Researcher: The target is an anti-sigma factor antagonist from Streptosporangiaceae: MDPSSCTHPLWMVCRVTGEVDIATAHALREHLLTALDQPGHRILLDLSAVTFMDASGLDVLVFVKRMAVRRGGALRLLAPPAAICRLLTASGLLGHFAMSHELEAPEQTELILPAT

The starting binder is a nanobody: DVQLVESGGGLVNPGGSLRLSCAASGRSISGDIMGWFRQAPGKEREFVVAIFRGVSLPDAVSLEGRFTISRDNAKNTVYLQINSLRPEDTAVYYCASFRPRGGIVPVSAGSPDYWGQGTLVTVSS

Structure prediction before any mutation:
Amino acid sequence: MDPSSCTHPLWMVCRVTGEVDIATAHALREHLLTALDQPGHRILLDLSAVTFMDASGLDVLVFVKRMAVRRGGALRLLAPPAAICRLLTASGLLGHFAMSHELEAPEQTELILPAT
Amino acid sequence: DVQLVESGGGLVNPGGSLRLSCAASGRSISGDIMGWFRQAPGKEREFVVAIFRGVSLPDAVSLEGRFTISRDNAKNTVYLQINSLRPEDTAVYYCASFRPRGGIVPVSAGSPDYWGQGTLVTVSS
Repeated sequence: MDPSSCTHPLWMVCRVTGEVDIATAHALREHLLTALDQPGHRILLDLSAVTFMDASGLDVLVFVKRMAVRRGGALRLLAPPAAICRLLTASGLLGHFAMSHELEAPEQTELILPAT
Repeated sequence: DVQLVESGGGLVNPGGSLRLSCAASGRSISGDIMGWFRQAPGKEREFVVAIFRGVSLPDAVSLEGRFTISRDNAKNTVYLQINSLRPEDTAVYYCASFRPRGGIVPVSAGSPDYWGQGTLVTVSS
């Protein structure tokens, strides 16, 4: 059966907050699989508010990415905190995920350098 | 609680370019998913492109790089650049806002919290 039978493929924007560990990983996986059931099978996963992730969270990302690709869709990560990037690097997986690191522009609070 | 006003539509020649604007008022849209949709006569309103926190979410199947979204948070405004215009791009173009609440937000015509009133783009033959 064609998983993209809808004529209007969707992006599903999902925001994760808090800790992703053995206690929360299963629920996260099920939520993301539900999002993948939508036409297009494309997820933008906003990780900017994640405060902790361990190997069980990494396993969720790997599994959901594999399912997305199998269905002809995609998983993109948005703004993973440095700790998650380090976890991915240490696991040899950094290049396996499409990522965007563009955060909201700083609110006019950046240090103002003297005019040249 | 946000008002969206599109502008920049009009009559253009095939092969031309056009830049649409969507000015938001009432609150900042910097945290929203912002999208462009279009509706040609006799057709359903269709997704064109969206932006969330600097990440473009295109409809890669049908529009192949001719439509570029951008956002200017200082002006609370979202833009749609349309290049290589074709007669089939003739439509009313709508700006839409999706508040990213907890959970999952489908970026589709059924989900926006707010719509603009649209701006008409006509590509002459």

With each chain numbered sequentially, rather than by an antibody scheme, how does it sit?

Modeller: Every structure and outcome here is computed, with no experimental check. CDR3 runs alongside a target strand, Val105 and Val107 forming backbone hydrogen bonds with target Val13 and Trp11. In CDR2, Phe52, Val55 and Leu57 cover a largely hydrophobic patch around target Leu44, and Arg53 forms a salt bridge with target Asp46. Each variant is compared with the parent, the best design so far.

Researcher: What do Ser30→Ala in CDR1, Val55→Ala in CDR2 and Ser108→Val in CDR3 do?

Modeller: They are predicted to impair binding. In the parent, Ser30 grazes target Glu104, Val55 meets target Leu44 and Ser108 meets target Leu10. Alanine would cover Leu44 less well, but the variant has no reliable placement, so that is conjecture.

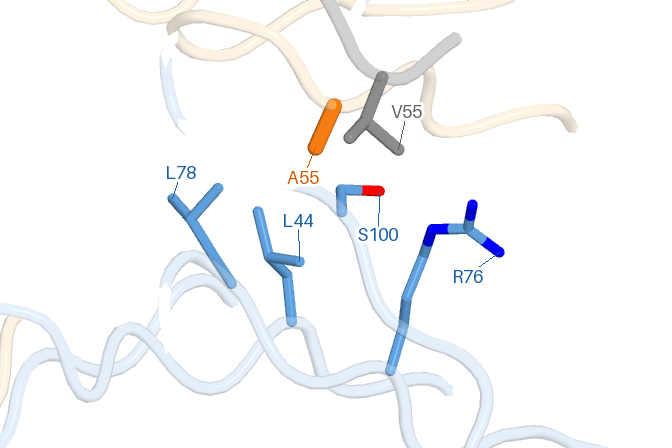
Val55→Ala near target Leu44 and Leu78, with the old side chain gray, the new one orange and target residues blue. Each close-up shows one of several predicted models, with close polar atoms joined by dashes; only those that persist from model to model count as bonds in the text.

Researcher: And Leu57→Arg with Ile104→Met, in CDR3?

Modeller: Predicted binding is greatly impaired. Leu57 lies against target Trp11 and Leu44, and Ile104 against target Met12, Cys14 and Ala35. The new arrangement is uncertain, though a charge may sit poorly in Leu57's hydrophobic setting.

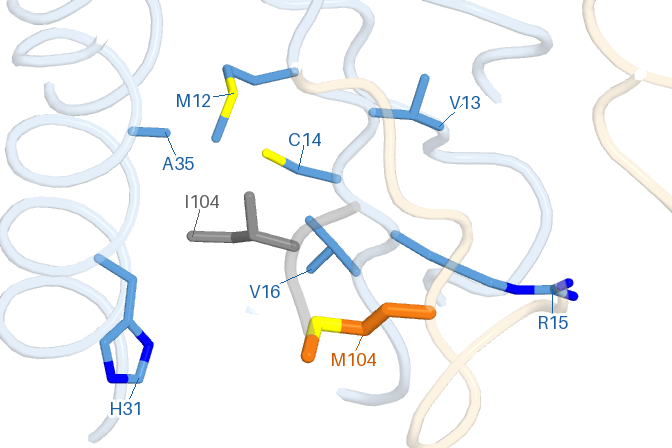
Ile104→Met laid onto the parent's pose, near target Met12, Cys14 and Ala35.

Researcher: What about Arg53→Gln and Val55→Gln?

Modeller: That pair is predicted to impair binding. Gln53 still touches target Leu78 but loses arginine's salt bridge to target Asp46 and hydrogen bond to target Ser48. Gln55 gains hydrogen bonds to target Arg76 and Ser100, which apparently do not compensate.

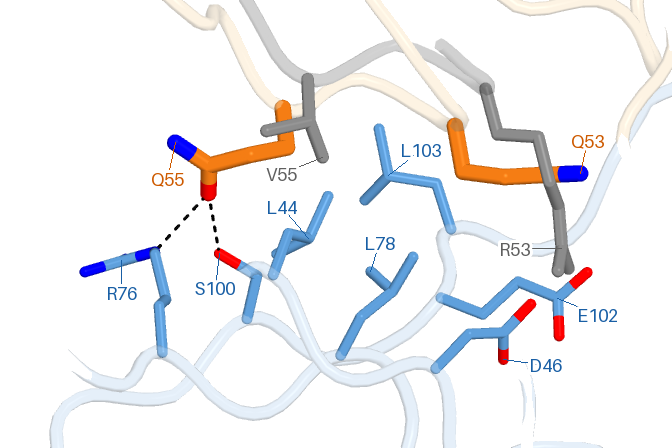
Arg53→Gln and Val55→Gln near target Asp46, Arg76 and Ser100.

Researcher: How do Ser28→Thr, in CDR1, and Phe52→Tyr fare?

Modeller: They are predicted to improve binding, and both are kept. Tyr52 retains phenylalanine's contacts with target Val13, Leu44, Asp46 and Leu78, and its hydroxyl adds a hydrogen bond to Asp46. That plausibly suits an oily patch with an acidic edge, although Thr28, which only brushes target Glu107, is not tested separately.

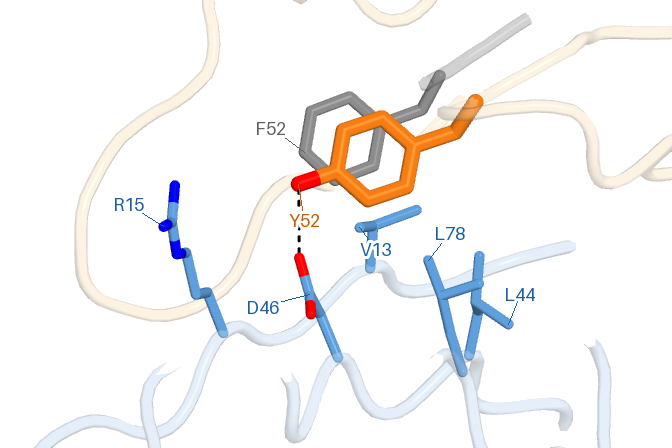
Phe52→Tyr among target Val13, Leu44, Asp46 and Leu78.

Researcher: What follows from Pro100→Met and Gly103→Met in CDR3?

Modeller: Predicted binding improves, and this becomes the parent. The old residues make little contact. Met100 now lies against target Val13 and Arg15, Met103 reaches target His31, and both form backbone hydrogen bonds with Arg15. Ile104 leaves target Met12, but the longer strand pairing and added cover probably outweigh that.

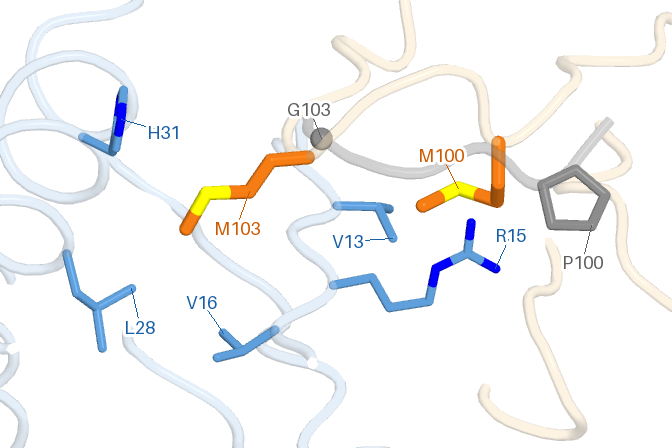
Pro100→Met and Gly103→Met near target Val13, Arg15 and His31.

Researcher: Take Ser30→His, Val55→His and Met100→Trp.

Modeller: These are predicted to impair binding severely. His30 makes no lasting contact, His55 trades target Leu78 for Arg76, and Trp100 adds target Cys14 but loses the backbone bond to Arg15. The binder moves, breaking Pro58's backbone bonds to target Trp11 and Arg42, perhaps to accommodate the rings.

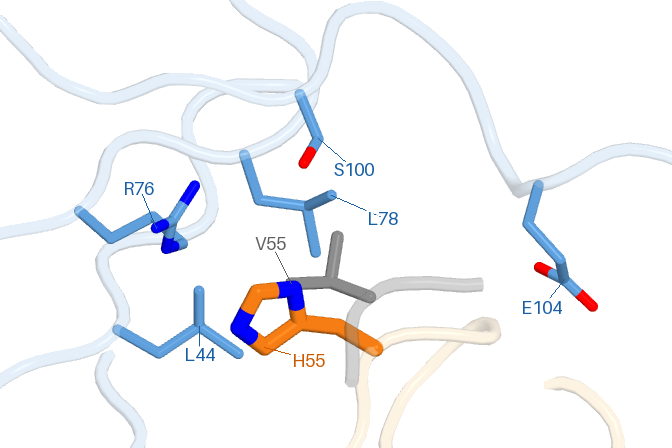
Val55→His near target Leu44, Arg76 and Leu78.

Researcher: And Tyr52→Met with Gly54→Asn?

Modeller: Binding is predicted to be much impaired. Methionine has neither the ring nor the hydroxyl that engages target Asp46, and asparagine restricts a flexible glycine position near target Glu104. Either could matter, as no dependable complex emerges.

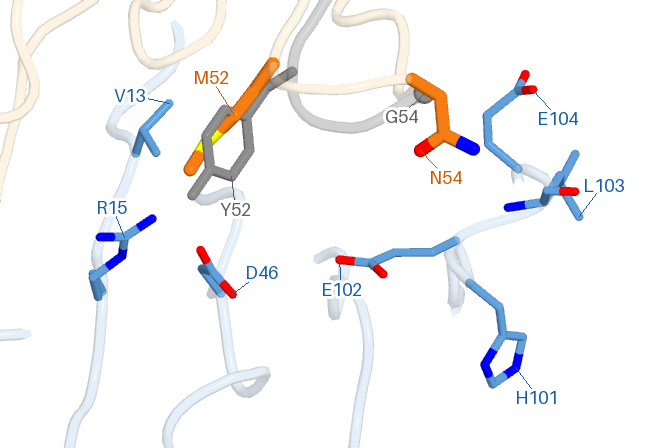
Tyr52→Met and Gly54→Asn near target Val13, Asp46 and Glu104.

Researcher: What happens with Arg27→Tyr, in CDR1, and Leu57→Glu?

Modeller: The prediction is heavily impaired binding. Neither residue at 27 holds the target. Glu57 gains hydrogen bonds to target Trp11 and a salt bridge to target Arg42, but abandons Leu44, while Pro58 and Met100 lose their backbone bonds. Both charges tried at 57 accompany losses, suggesting a preference for hydrophobic side chains.

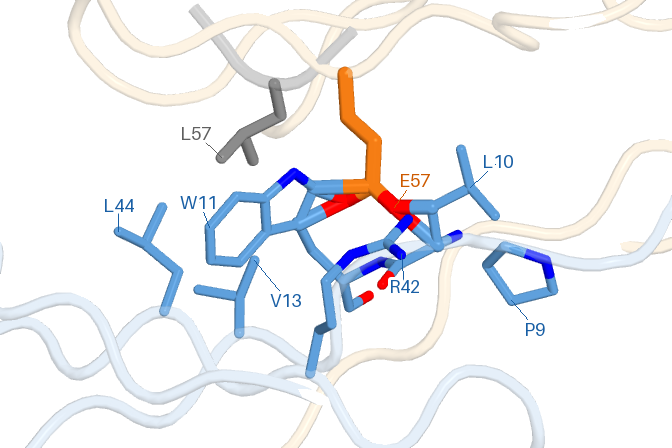
Leu57→Glu near target Trp11, Arg42 and Leu44.

Researcher: How about Val105→Ile and Ser108→Tyr?

Modeller: They are predicted to impair binding sharply. Ile105 keeps the backbone pairing with target Val13, and Tyr108 touches target Leu10 as serine does. The binder repositions and its framework Asn73 gains a hydrogen bond to target Glu104, but these contacts do not explain the loss.

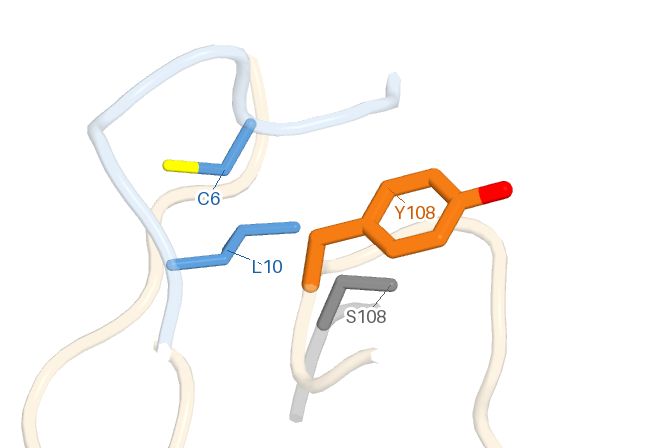
Ser108→Tyr near target Cys6 and Leu10.

Researcher: And Tyr52→Leu with Val107→Ile?

Modeller: A large impairment of binding is predicted. Leu52 only skims target Val13, giving up Leu44, Leu78 and the hydrogen bond to Asp46. Ile107 stays paired with target Trp11 and adds Val13, while Met100 loses its bond to target Arg15. The missing ring is the likeliest cause.

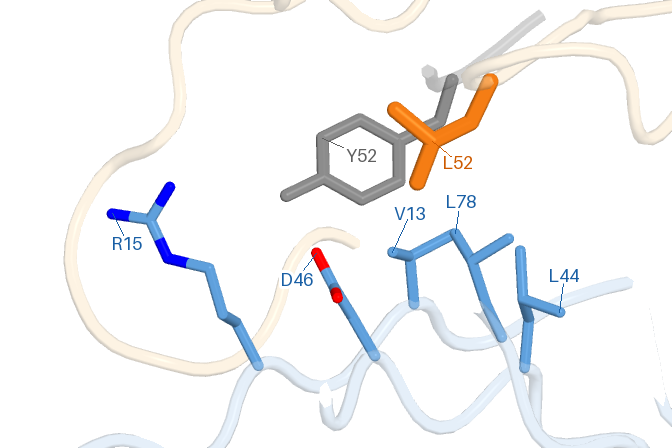
Tyr52→Leu near target Val13, Leu44, Asp46 and Leu78.

Researcher: What if Ile104→Met is paired with Ser108→Tyr?

Modeller: Predicted binding is essentially unchanged, so the parent stays. Met104 keeps target Cys14 and Ala35, exchanging His31 for Met12, and Tyr108 moves from target Leu10 to Pro9. Val107 gains a backbone bond to Leu10, while Pro58 loses its bond to target Arg42. This casts suspicion on their earlier partners, Leu57→Arg and Val105→Ile.

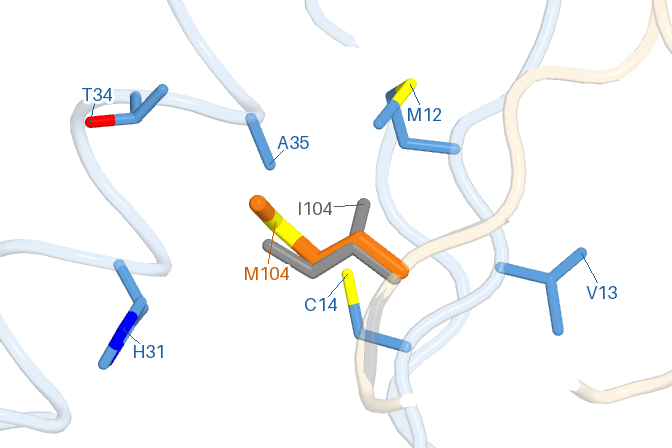
Ile104→Met near target Met12, Cys14, His31 and Ala35.

Researcher: Then what of Arg27→Lys with Val105→Ile?

Modeller: The combination is predicted to impair binding. Position 27 remains unengaged and Ile105 still pairs with target Val13, but Pro58 and Met100 lose backbone bonds to target Arg42 and Arg15. Both isoleucine variants at 105 move and fare worse, so its extra carbon may disturb the loop.

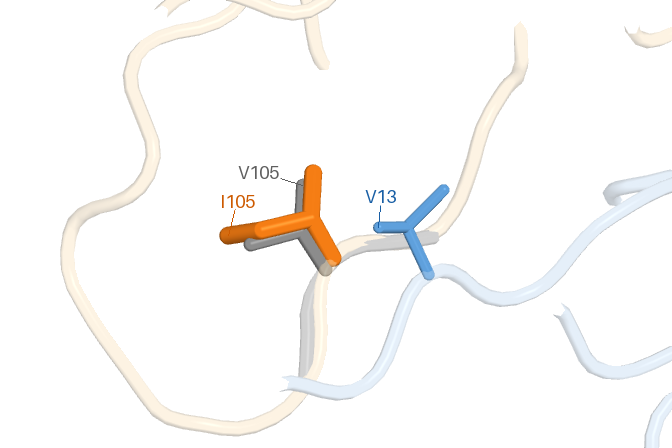
Val105→Ile beside target Val13.

Researcher: How do Gly54→Arg and Met100→Asp turn out?

Modeller: They are predicted to impair binding greatly, despite new salt bridges from Arg54 to target Glu102 and from Asp100 to target Arg15. Position 100 loses target Val13 and its backbone bond to Arg15, and Val55 leaves target Leu78. Surface charge pairs compete with water and may not repay such losses.

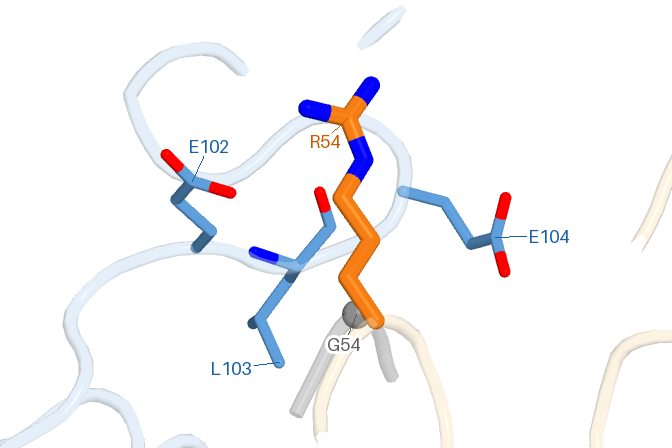
Gly54→Arg near target Glu102 and Glu104.

Researcher: And Leu57→Ile with Ser108→Leu?

Modeller: Predicted binding is badly impaired. Ile57 still meets target Trp11 and Leu44, and Leu108 still meets target Leu10. Elsewhere, Val107 stops lying against Trp11, and backbone bonds to target Arg42 and Arg15 disappear. Branching next to the backbone at 57 might displace the loops, though position 108 could contribute.

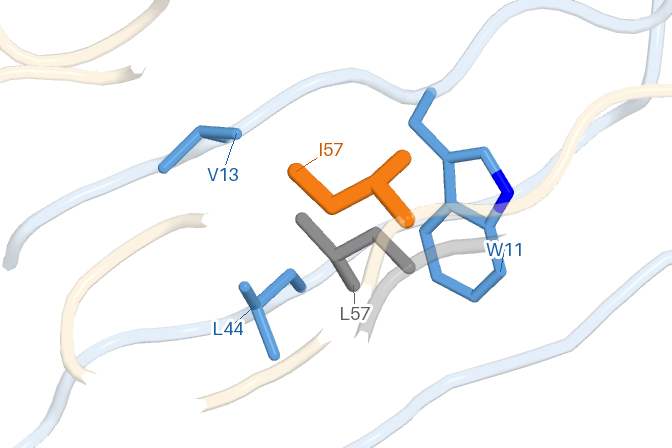
Leu57→Ile near target Trp11, Val13 and Leu44.

Researcher: What about Tyr52→Lys with Ser108→Tyr?

Modeller: This variant is predicted to impair binding substantially, and its placement is unresolved. Tyr108 is tolerated alongside Met104, which points toward Lys52. Lysine could in principle pair with target Asp46, but would put a charge where the ring covers target Val13, Leu44 and Leu78.

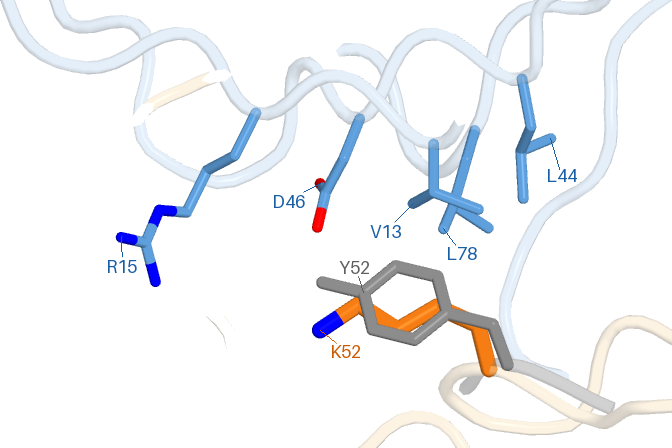
Tyr52→Lys near target Val13, Leu44, Asp46 and Leu78.

Researcher: Consider Leu57→Met, Pro58→Asp and Gly102→Ser.

Modeller: Together they are predicted to improve binding, and all carry forward. Met57 keeps target Trp11 and Leu44 and adds Val13, perhaps because an unbranched hydrophobic chain adapts well here. Asp58 retains the backbone bond to Trp11 but not to target Arg42, and Ser102, in CDR3, stays unengaged. Arg53 settles against target Glu102 as Val55 leaves target Leu78. The credit cannot be divided.

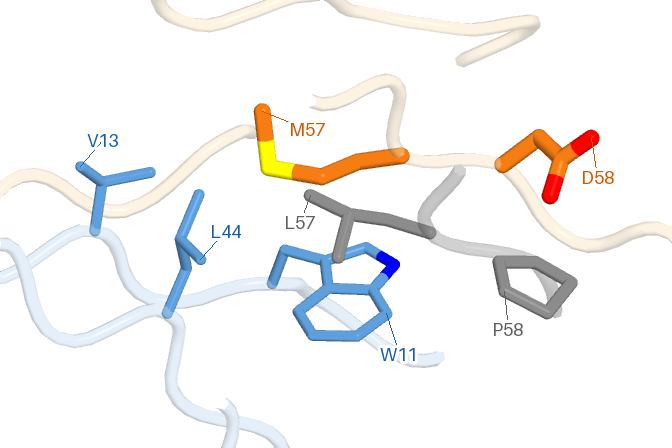
Leu57→Met and Pro58→Asp near target Trp11, Val13 and Leu44.

Researcher: What do Met100→Tyr, Val105→Met and Pro106→Phe do?

Modeller: They are predicted to impair binding drastically. Tyr100 trades target Val13 for Arg15, Met105 loses the backbone pairing with Val13, and Phe106 moves from target Met12 to Cys14 and His31, which Ile104 vacates. Met103's backbone bond to Arg15 also goes, so CDR3 seems to slip out of register.

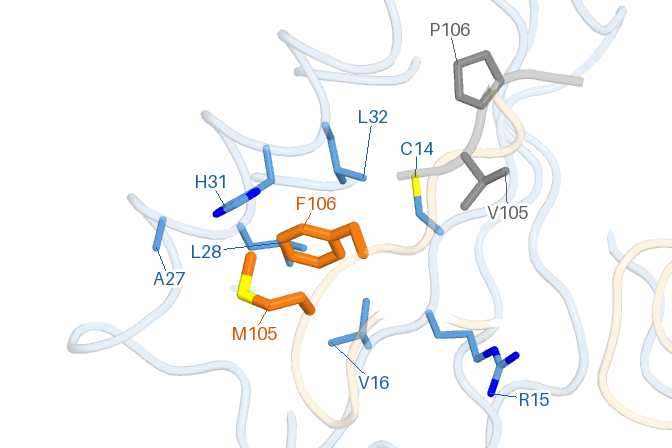
Val105→Met and Pro106→Phe near target Cys14, Arg15 and His31, with the old binder laid onto the new pose.

Researcher: And Arg53→Lys with Val107→Met?

Modeller: Here predicted binding is strongly impaired. Lys53 reproduces arginine's contacts, including salt bridges to target Asp46 and Glu102. Met107 touches target Trp11 and Val13 but loses valine's backbone pairing with Trp11. Valine favors strand geometry, so that loss is a plausible cause, though lysine is not cleared.

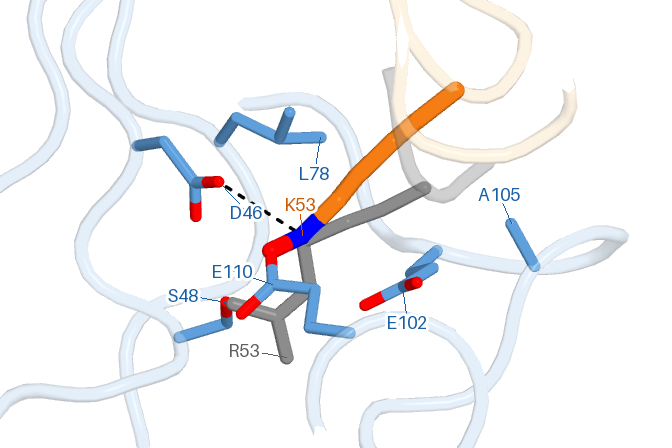
Arg53→Lys near target Asp46, Ser48 and Glu102.

Researcher: Which design comes out best?

Modeller: The one carrying Ser28→Thr, Phe52→Tyr, Leu57→Met, Pro58→Asp, Pro100→Met, Gly102→Ser and Gly103→Met. It is predicted to improve binding greatly over the start, with a confidently modelled interface.

Its sequence is: DVQLVESGGGLVNPGGSLRLSCAASGRTISGDIMGWFRQAPGKEREFVVAIYRGVSMDDAVSLEGRFTISRDNAKNTVYLQINSLRPEDTAVYYCASFRMRSMIVPVSAGSPDYWGQGTLVTVSS

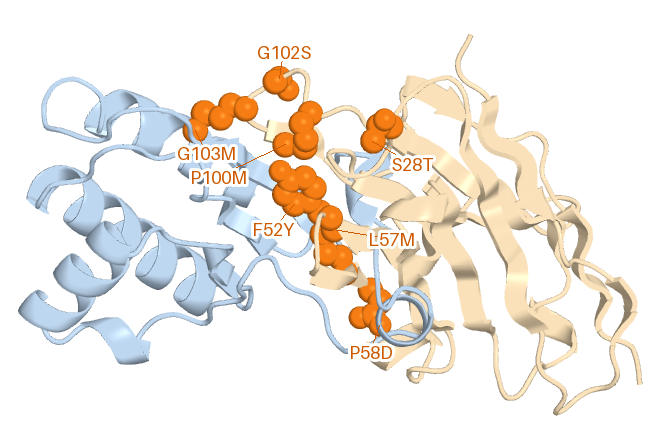
The final complex, with the target pale blue, the binder pale orange and side chains that differ from the start as orange spheres.

Researcher: So what does this target want from a binder?

Modeller: The predictions favor a CDR3 whose backbone pairs with the target's strand: Val107 with target Trp11, Val105 with Val13, and Met103 with Arg15. Around it they favor hydrophobic cover, with Met100 on target Val13, Met103 on target Leu28 and His31, Pro106 on target Met12, and isoleucine or perhaps methionine at 104 on target Cys14 and Ala35.

In CDR2 they favor tyrosine at 52, covering target Val13, Leu44 and Leu78 while bonding to Asp46, and arginine at 53, bridging to target Asp46 and Glu102. Valine at 55 and methionine at 57 complete the cover of Leu44.

They disfavor losing the ring at 52, placing a charge at 57, a ring or charge at 100, and larger side chains at 105 or 107, although each of these is seen only alongside other changes. New salt bridges appear to be a poor trade for hydrophobic contact and backbone pairing.